# Shaping a minibinder against a YncE family protein

Our target is a YncE family protein from Gammaproteobacteria, possibly just one domain of it. The site is built mostly from beta strands carrying hydrophobic side chains, with loops and charged residues around them.

Here is the target: SPDETLLYATSFEANALSVINVATGEIIQSITTGAHPDSFILSRDGTKAWVMNRTSNSVSAIDLVAYQHVADIPLEKYDGTGT

And here is our starting minibinder, 71 residues long: MKKRKRLRIEFILLDEDGREVPINFIGYFKSEEEREKIVEVAEKVFEKTLKELGIDPEKAPIEVFMNIEED

The binder's second strand pairs with the target backbone at Tyr8 and Thr10. Its first strand reaches target Phe40 and Leu42, while its helix covers target Leu7, Ile20 and Val22.

Every structure and every change in binding we discuss is a computer prediction, with nothing measured. Each round makes substitutions in the best design so far, which we call the reference. Residues are the binder's unless I assign them to the target.

## Round 1: P22A/I26V/K37R

We begin with P22A/I26V/K37R, which is predicted to be deleterious. Ala22 keeps the backbone hydrogen bond to target Phe12 but loses proline's packing against target Phe12 and Asp38. Val26 and Arg37 keep their predecessors' partners. Thinner packing along the strand is a plausible cause, and we stay with the starting design.

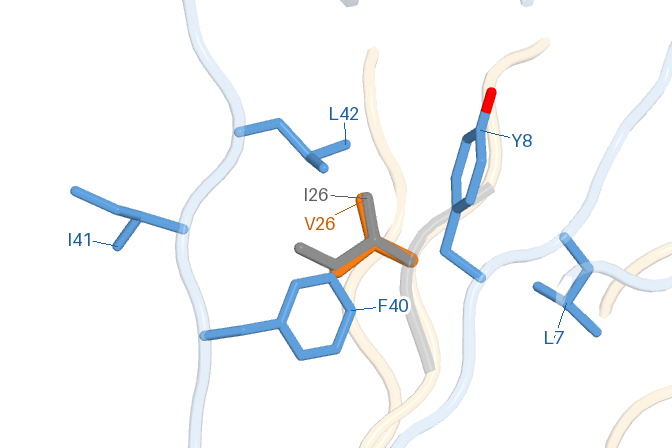
I26V near target Tyr8, Phe40 and Leu42, with the old side chain gray, the new one orange and target residues blue. Each close-up shows one of several predicted models, with close polar atoms joined by dashes; the text follows the consensus of the predictions, so the two can differ.

## Round 2: K37R/I38M/D71N

K37R/I38M/D71N is predicted to be neutral, so it is not kept. Arg37 adds hydrogen bonds to the target backbone at Val22 and Ala23, and Met38 rests on target Val22 as isoleucine does. Asn71, however, largely lets go of target Arg44, and Arg6 loses bonds to that loop. Gains and losses may cancel.

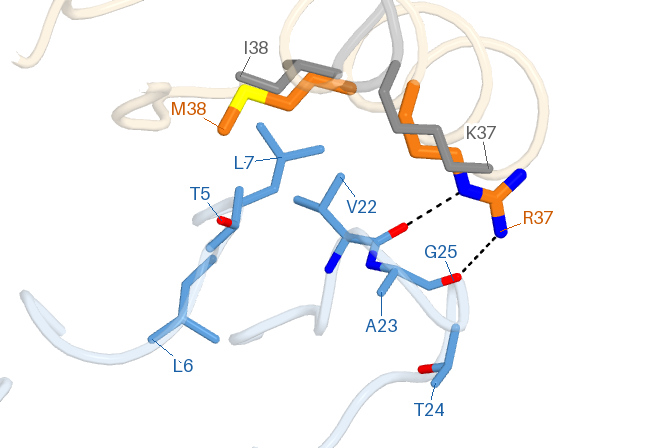
K37R/I38M beside target Leu7, Val22 and Ala23.

## Round 3: N24Y/E34Y/D71K

For N24Y/E34Y/D71K, the predicted effect is deleterious. Asn24 bonds to the backbone of target Asp38 and nestles against target Ser39 and Phe40; tyrosine trades these for other contacts with that aspartate. Lys71 leaves target Arg44, perhaps through charge repulsion. Tyr34 finds target Glu4 and Val22, apparently without compensating.

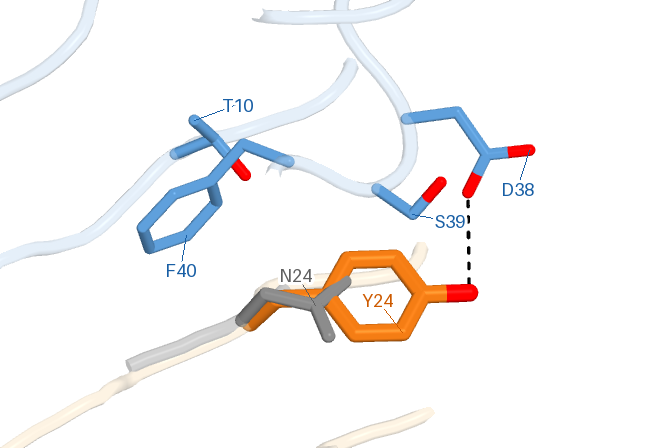
N24Y among target Thr10, Asp38, Ser39 and Phe40.

## Round 4: R6A/E10R/I23M

R6A/E10R/I23M is predicted to be beneficial and becomes the reference. Ala6 gives up arginine's hydrogen bonds to the target backbone from Leu42 to Arg44, while Met23 still meets target Ser11. Position 10, previously unengaged, now forms a salt bridge with target Asp38, which also gains a hydrogen bond from Asn24.

Replacing a negative charge with a positive one near that aspartate probably helps, despite target Arg54 nearby, though we cannot separate the three substitutions.

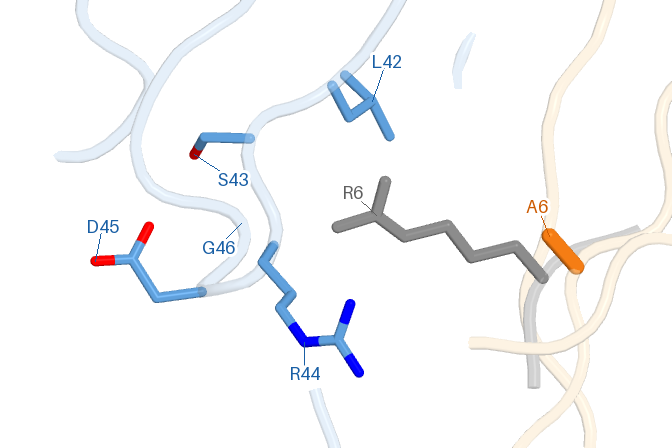
R6A next to target Leu42, Ser43 and Arg44.

## Round 5: R4T/P22F

Next comes R4T/P22F, predicted to be neutral. Thr4 drops a bond to the backbone of target Arg44. Phe22 preserves the backbone bond to target Phe12 without proline's packing, and the Arg10 salt bridge disappears. The contacts do not explain why these losses are tolerated. Our reference stands.

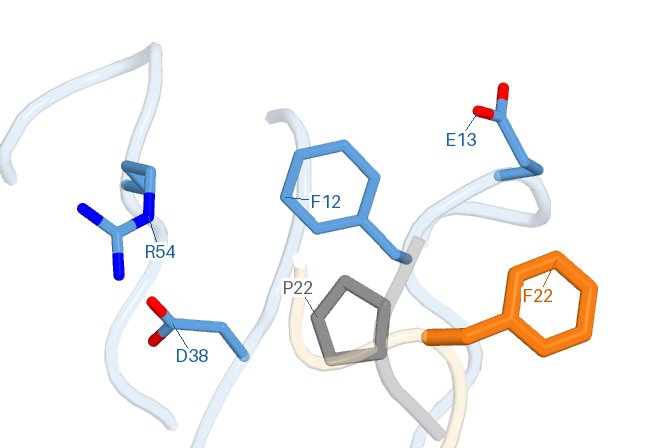
P22F with target Phe12, Glu13, Asp38 and Arg54.

## Round 6: Y28I/A42Y/V45L

Y28I/A42Y/V45L is predicted to be strongly deleterious. The binder can no longer be placed reliably, so we have only the old contacts: Tyr28 on target Leu42, Val45 on target Ile20, and Ala42 at the fringe of target Leu7. Larger side chains on this helix face may crowd the interface.

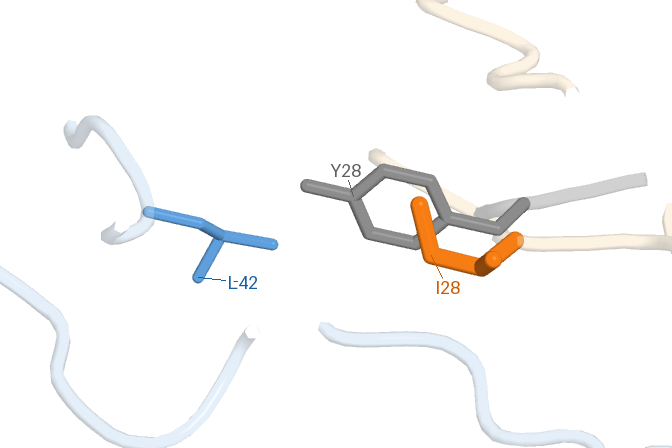
Y28I and target Leu42.

## Round 7: R4Q/R8I/F25Y

With R4Q/R8I/F25Y, the prediction is strongly deleterious. The two arginines take with them their hydrogen bonds to the target backbone, at Arg44 and Phe40 respectively. Tyr25 occupies phenylalanine's place on target Leu7 and Ala9, but brings a hydroxyl to a greasy patch. Either the missing bonds or that added polarity could be costly.

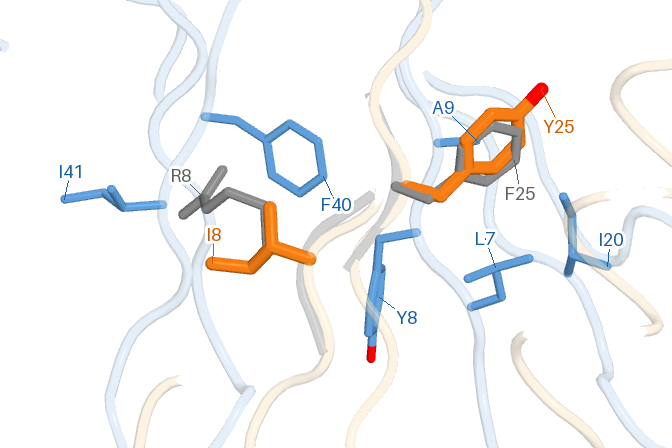
R8I/F25Y near target Leu7, Ala9 and Phe40.

## Round 8: R8V/I26W

R8V/I26W is predicted to be deleterious. Valine cannot supply the side-chain hydrogen bond that Arg8 donates to the backbone of target Phe40. Trp26 retains the strand pairing and its hydrophobic partners, yet Tyr28 loses touch with target Leu42. The large indole may be disturbing its neighbours.

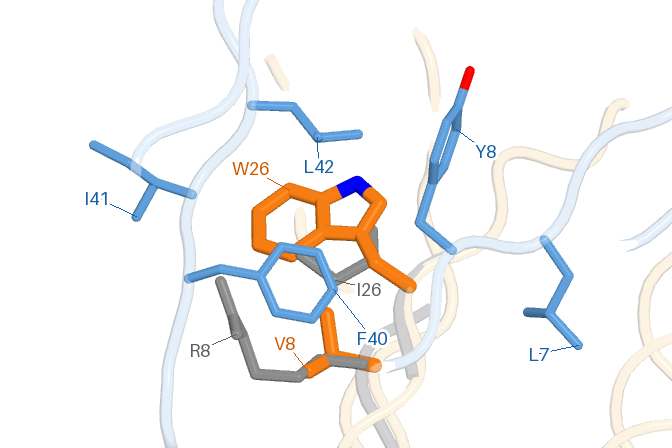
R8V/I26W alongside target Tyr8, Phe40 and Leu42.

## Round 9: N24S/F25L/L53F

The predicted effect of N24S/F25L/L53F is deleterious. Ser24 still bonds to the backbone of target Asp38 but misses its side chain, presumably because a short hydroxyl cannot span what an amide can. Leu25 stays on target Leu7 and Ala9, with less surface to offer, and Phe53 stays against target Glu13.

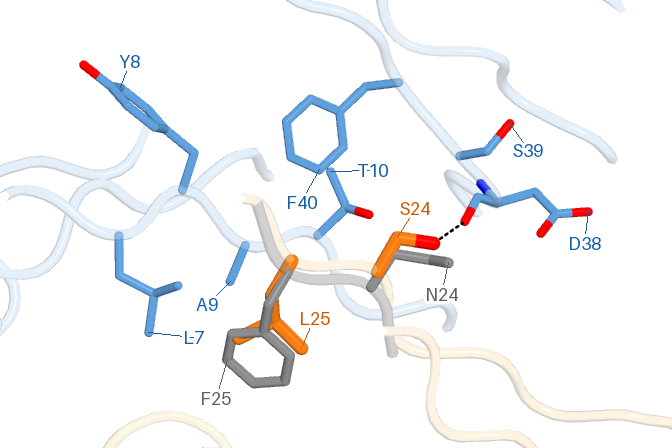
N24S/F25L with target Leu7, Ala9, Asp38 and Phe40.

## Round 10: I26W/A42I/D71W

I26W/A42I/D71W is predicted to be strongly deleterious. Yet each substitution adds contact: Trp26 with target Ile41, Ile42 with target Leu7, and Trp71 with target Ser43 and Arg44. Meanwhile Asn24 loses the side chain of target Asp38, and Met23 leaves target Ser11. Extra bulk may strain the fit, though the contacts hardly account for so large a drop.

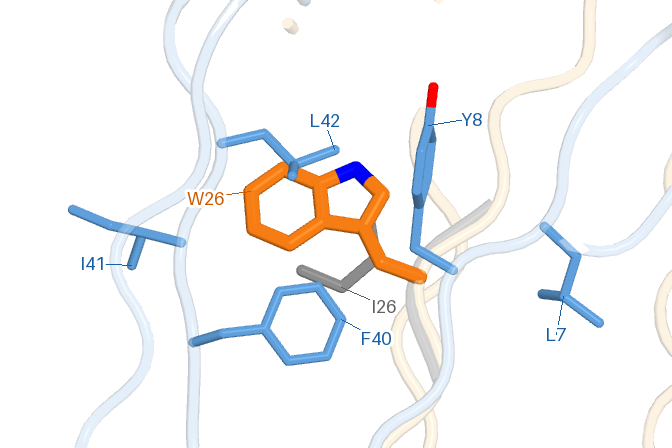
I26W against target Phe40, Ile41 and Leu42.

## Round 11: K37R/V39I/D71N

K37R/V39I/D71N comes out neutral in the prediction, leaving the round 4 design as our reference. Arg37 again bonds to the target backbone at Val22 and Ala23, where lysine simply rests. Neither Ile39 nor Asn71 holds a lasting contact. Added hydrogen bonds, then, need not improve a design.

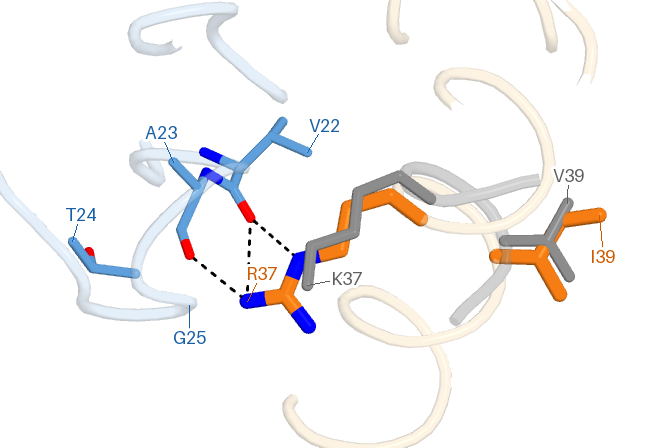
K37R/V39I, shown with target Val22 and Ala23.

## Round 12: I38M/T49N/D71N

I38M/T49N/D71N is predicted to be beneficial, and we carry all three forward. The longer, flexible Met38 reaches target Leu7 as well as Val22. Asn49 turns a glancing contact with target Ser11 into a hydrogen bond, while Asn71 remains peripheral. Elsewhere, Glu20 gains a salt bridge to target Arg54 and Glu34 bonds to target Thr5, although Pro22 loses its backbone bond.

The helix may be better seated. Still, I38M and D71N both appear in neutral round 2, so any benefit from them seems to depend on context.

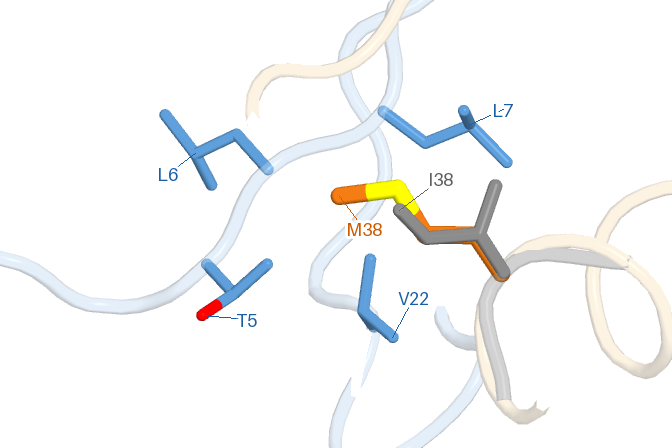
I38M near target Thr5, Leu7 and Val22.

## Round 13: G27S/Y28E

For G27S/Y28E, a strongly deleterious effect is predicted. Ser27 gains a bond to the backbone of target Leu6 and contacts target Leu7, which Met38 now loses. Glu28 abandons tyrosine's contacts with target Leu42 and Ser43. A carboxylate is a poor partner for leucine, and even a small side chain at position 27 may displace the helix.

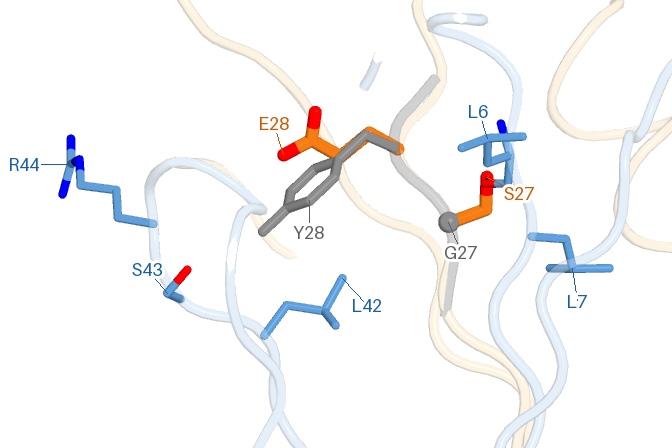
G27S/Y28E with target Leu6, Leu7, Leu42 and Ser43.

## Round 14: P22L/A42N/L53F

P22L/A42N/L53F is predicted to be strongly deleterious, and no trustworthy complex emerges. In the reference, Pro22 lies against target Phe12 and Asp38, and Leu53 against target Glu13. Ala42, close to target Leu7, has now been enlarged in three sets with large predicted losses. That suggests limited room, though it is never changed alone.

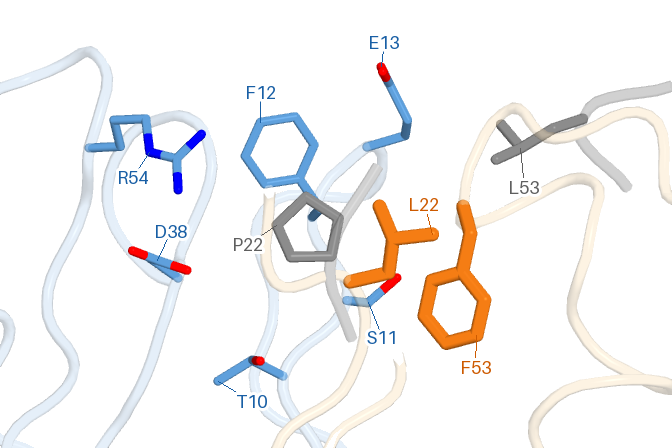
P22L/L53F, shown with target Phe12, Glu13 and Asp38.

## Round 15: K37R/E43R

K37R/E43R is predicted to be beneficial and gives us a new reference. Arginine's guanidinium suits exposed backbone carbonyls, and Arg37 adds bonds to target Val22 and Ala23. But we see those same bonds in two neutral rounds, and position 43 has no persistent target contact before or after. Its charge reversal may act indirectly; the contacts leave this unresolved.

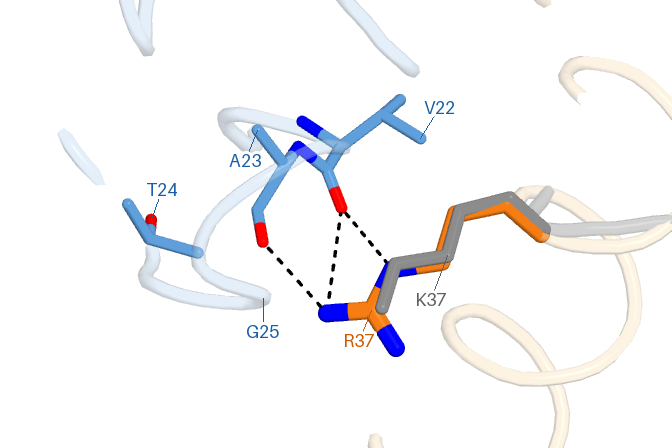
K37R beside the target stretch from Val22 to Gly25.

## Round 16: M1I/N24L/N71A

The prediction for M1I/N24L/N71A is deleterious. Positions 1 and 71 have little contact to lose, which points toward position 24. Leucine keeps the strand pairing with target Thr10 but, lacking an amide, forfeits the hydrogen bonds to target Asp38. Arg8 also loses its bond to target Phe40.

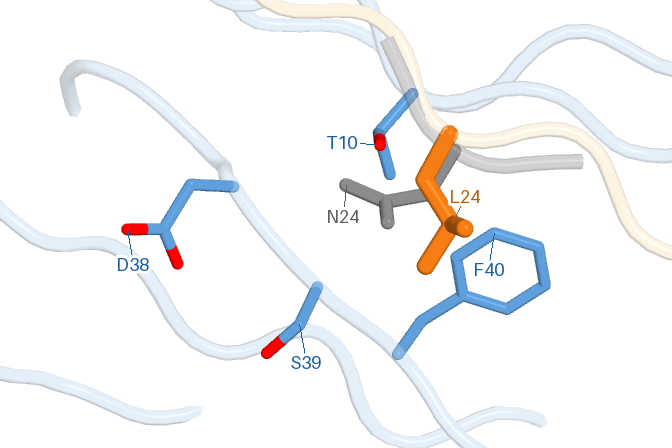
N24L among target Thr10, Asp38, Ser39 and Phe40.

## Round 17: N24S/R37W

N24S/R37W is predicted to be deleterious. As in round 9, serine reaches the backbone of target Asp38 but not its carboxylate. Trp37 bonds to the target backbone at Val22 while losing Ala23. Both replacements preserve only part of a polar network, which may explain the decline.

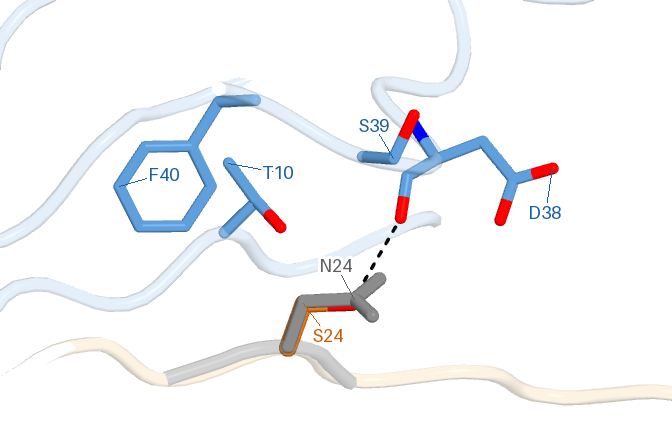
N24S near target Thr10, Asp38 and Phe40.

## Round 18: A6R/V21S/Y28I

A6R/V21S/Y28I is predicted to be neutral and is not retained. Arg6 recovers bonds to the target backbone at Leu42 and Ser43, and Ser21 gains one to target Glu13. These may offset Ile28, which only grazes target Leu42. Since Y28I is tolerated here, the helix substitutions become likelier culprits in round 6.

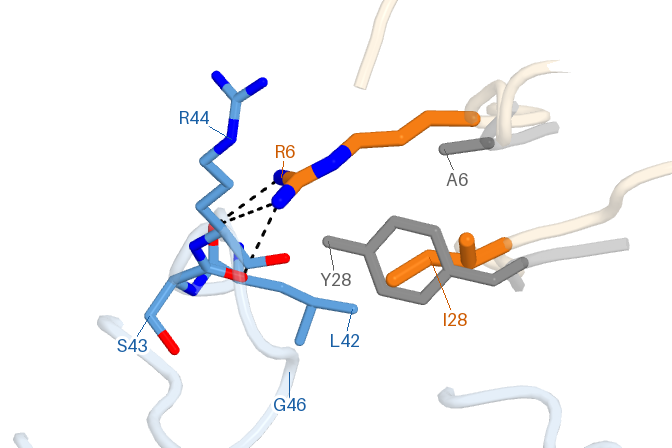
A6R/Y28I beside target Leu42, Ser43 and Arg44.

## Round 19: R19E/E20P/G27L

R19E/E20P/G27L is predicted to be strongly deleterious. With no dependable placement of the binder, we must reason from the reference. Pro20 cannot form glutamate's salt bridge to target Arg54 and may distort the strand. Glu19 could repel target Glu13, and Leu27 adds bulk where glycine sits beside target Leu6 and Leu7.

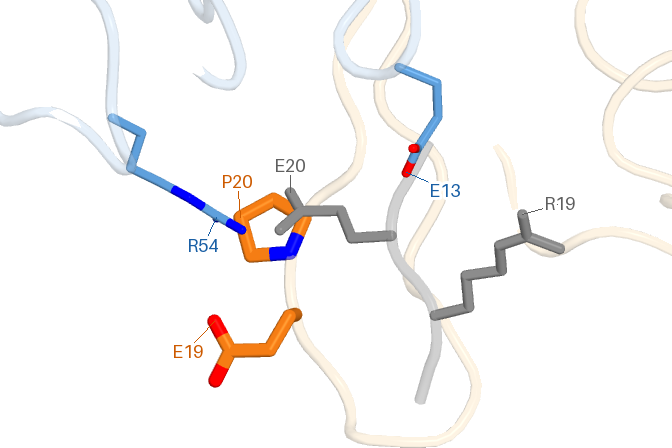
R19E/E20P, shown with target Glu13 and Arg54.

## The resulting design: R6A/E10R/I23M/K37R/I38M/E43R/T49N/D71N

Our best design is the round 15 reference, combining the substitutions of rounds 4, 12 and 15. It is predicted to be far better than the start, with a confidently modelled interface.

Its sequence is: MKKRKALRIRFILLDEDGREVPMNFIGYFKSEEERERMVEVARKVFEKNLKELGIDPEKAPIEVFMNIEEN

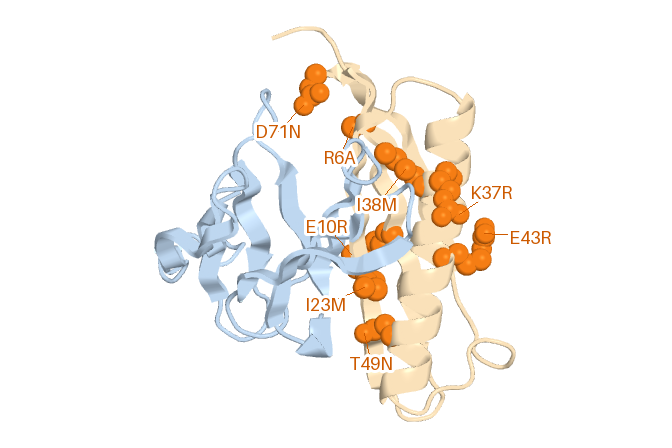
The whole final complex, with the target pale blue, the binder pale orange and side chains that differ from the start as orange spheres.

So what does this target want? Remembering that the substitutions always come in groups, we can say the predictions favor a strand paired with target Tyr8 and Thr10. On it, Asn24 offers an amide to target Asp38, while Phe25, Ile26 and Tyr28 cover hydrophobic surface. Around it, they favor matched polar partners: Arg8 for the backbone of target Phe40, Arg10 for target Asp38, and Glu20 for target Arg54.

On the helix, they favor moderate hydrophobic side chains, Met38, Val41 and Val45, over target Leu7, Ile20 and Val22, with Arg37 reaching the adjacent loop backbone.

They disfavor designs that replace Asn24 or Arg8, enlarge Gly27 or Ala42, put tryptophan at position 26, or bring a negative charge to position 28. In these predictions, a side chain of fitting size and polarity appears to matter more than extra contact.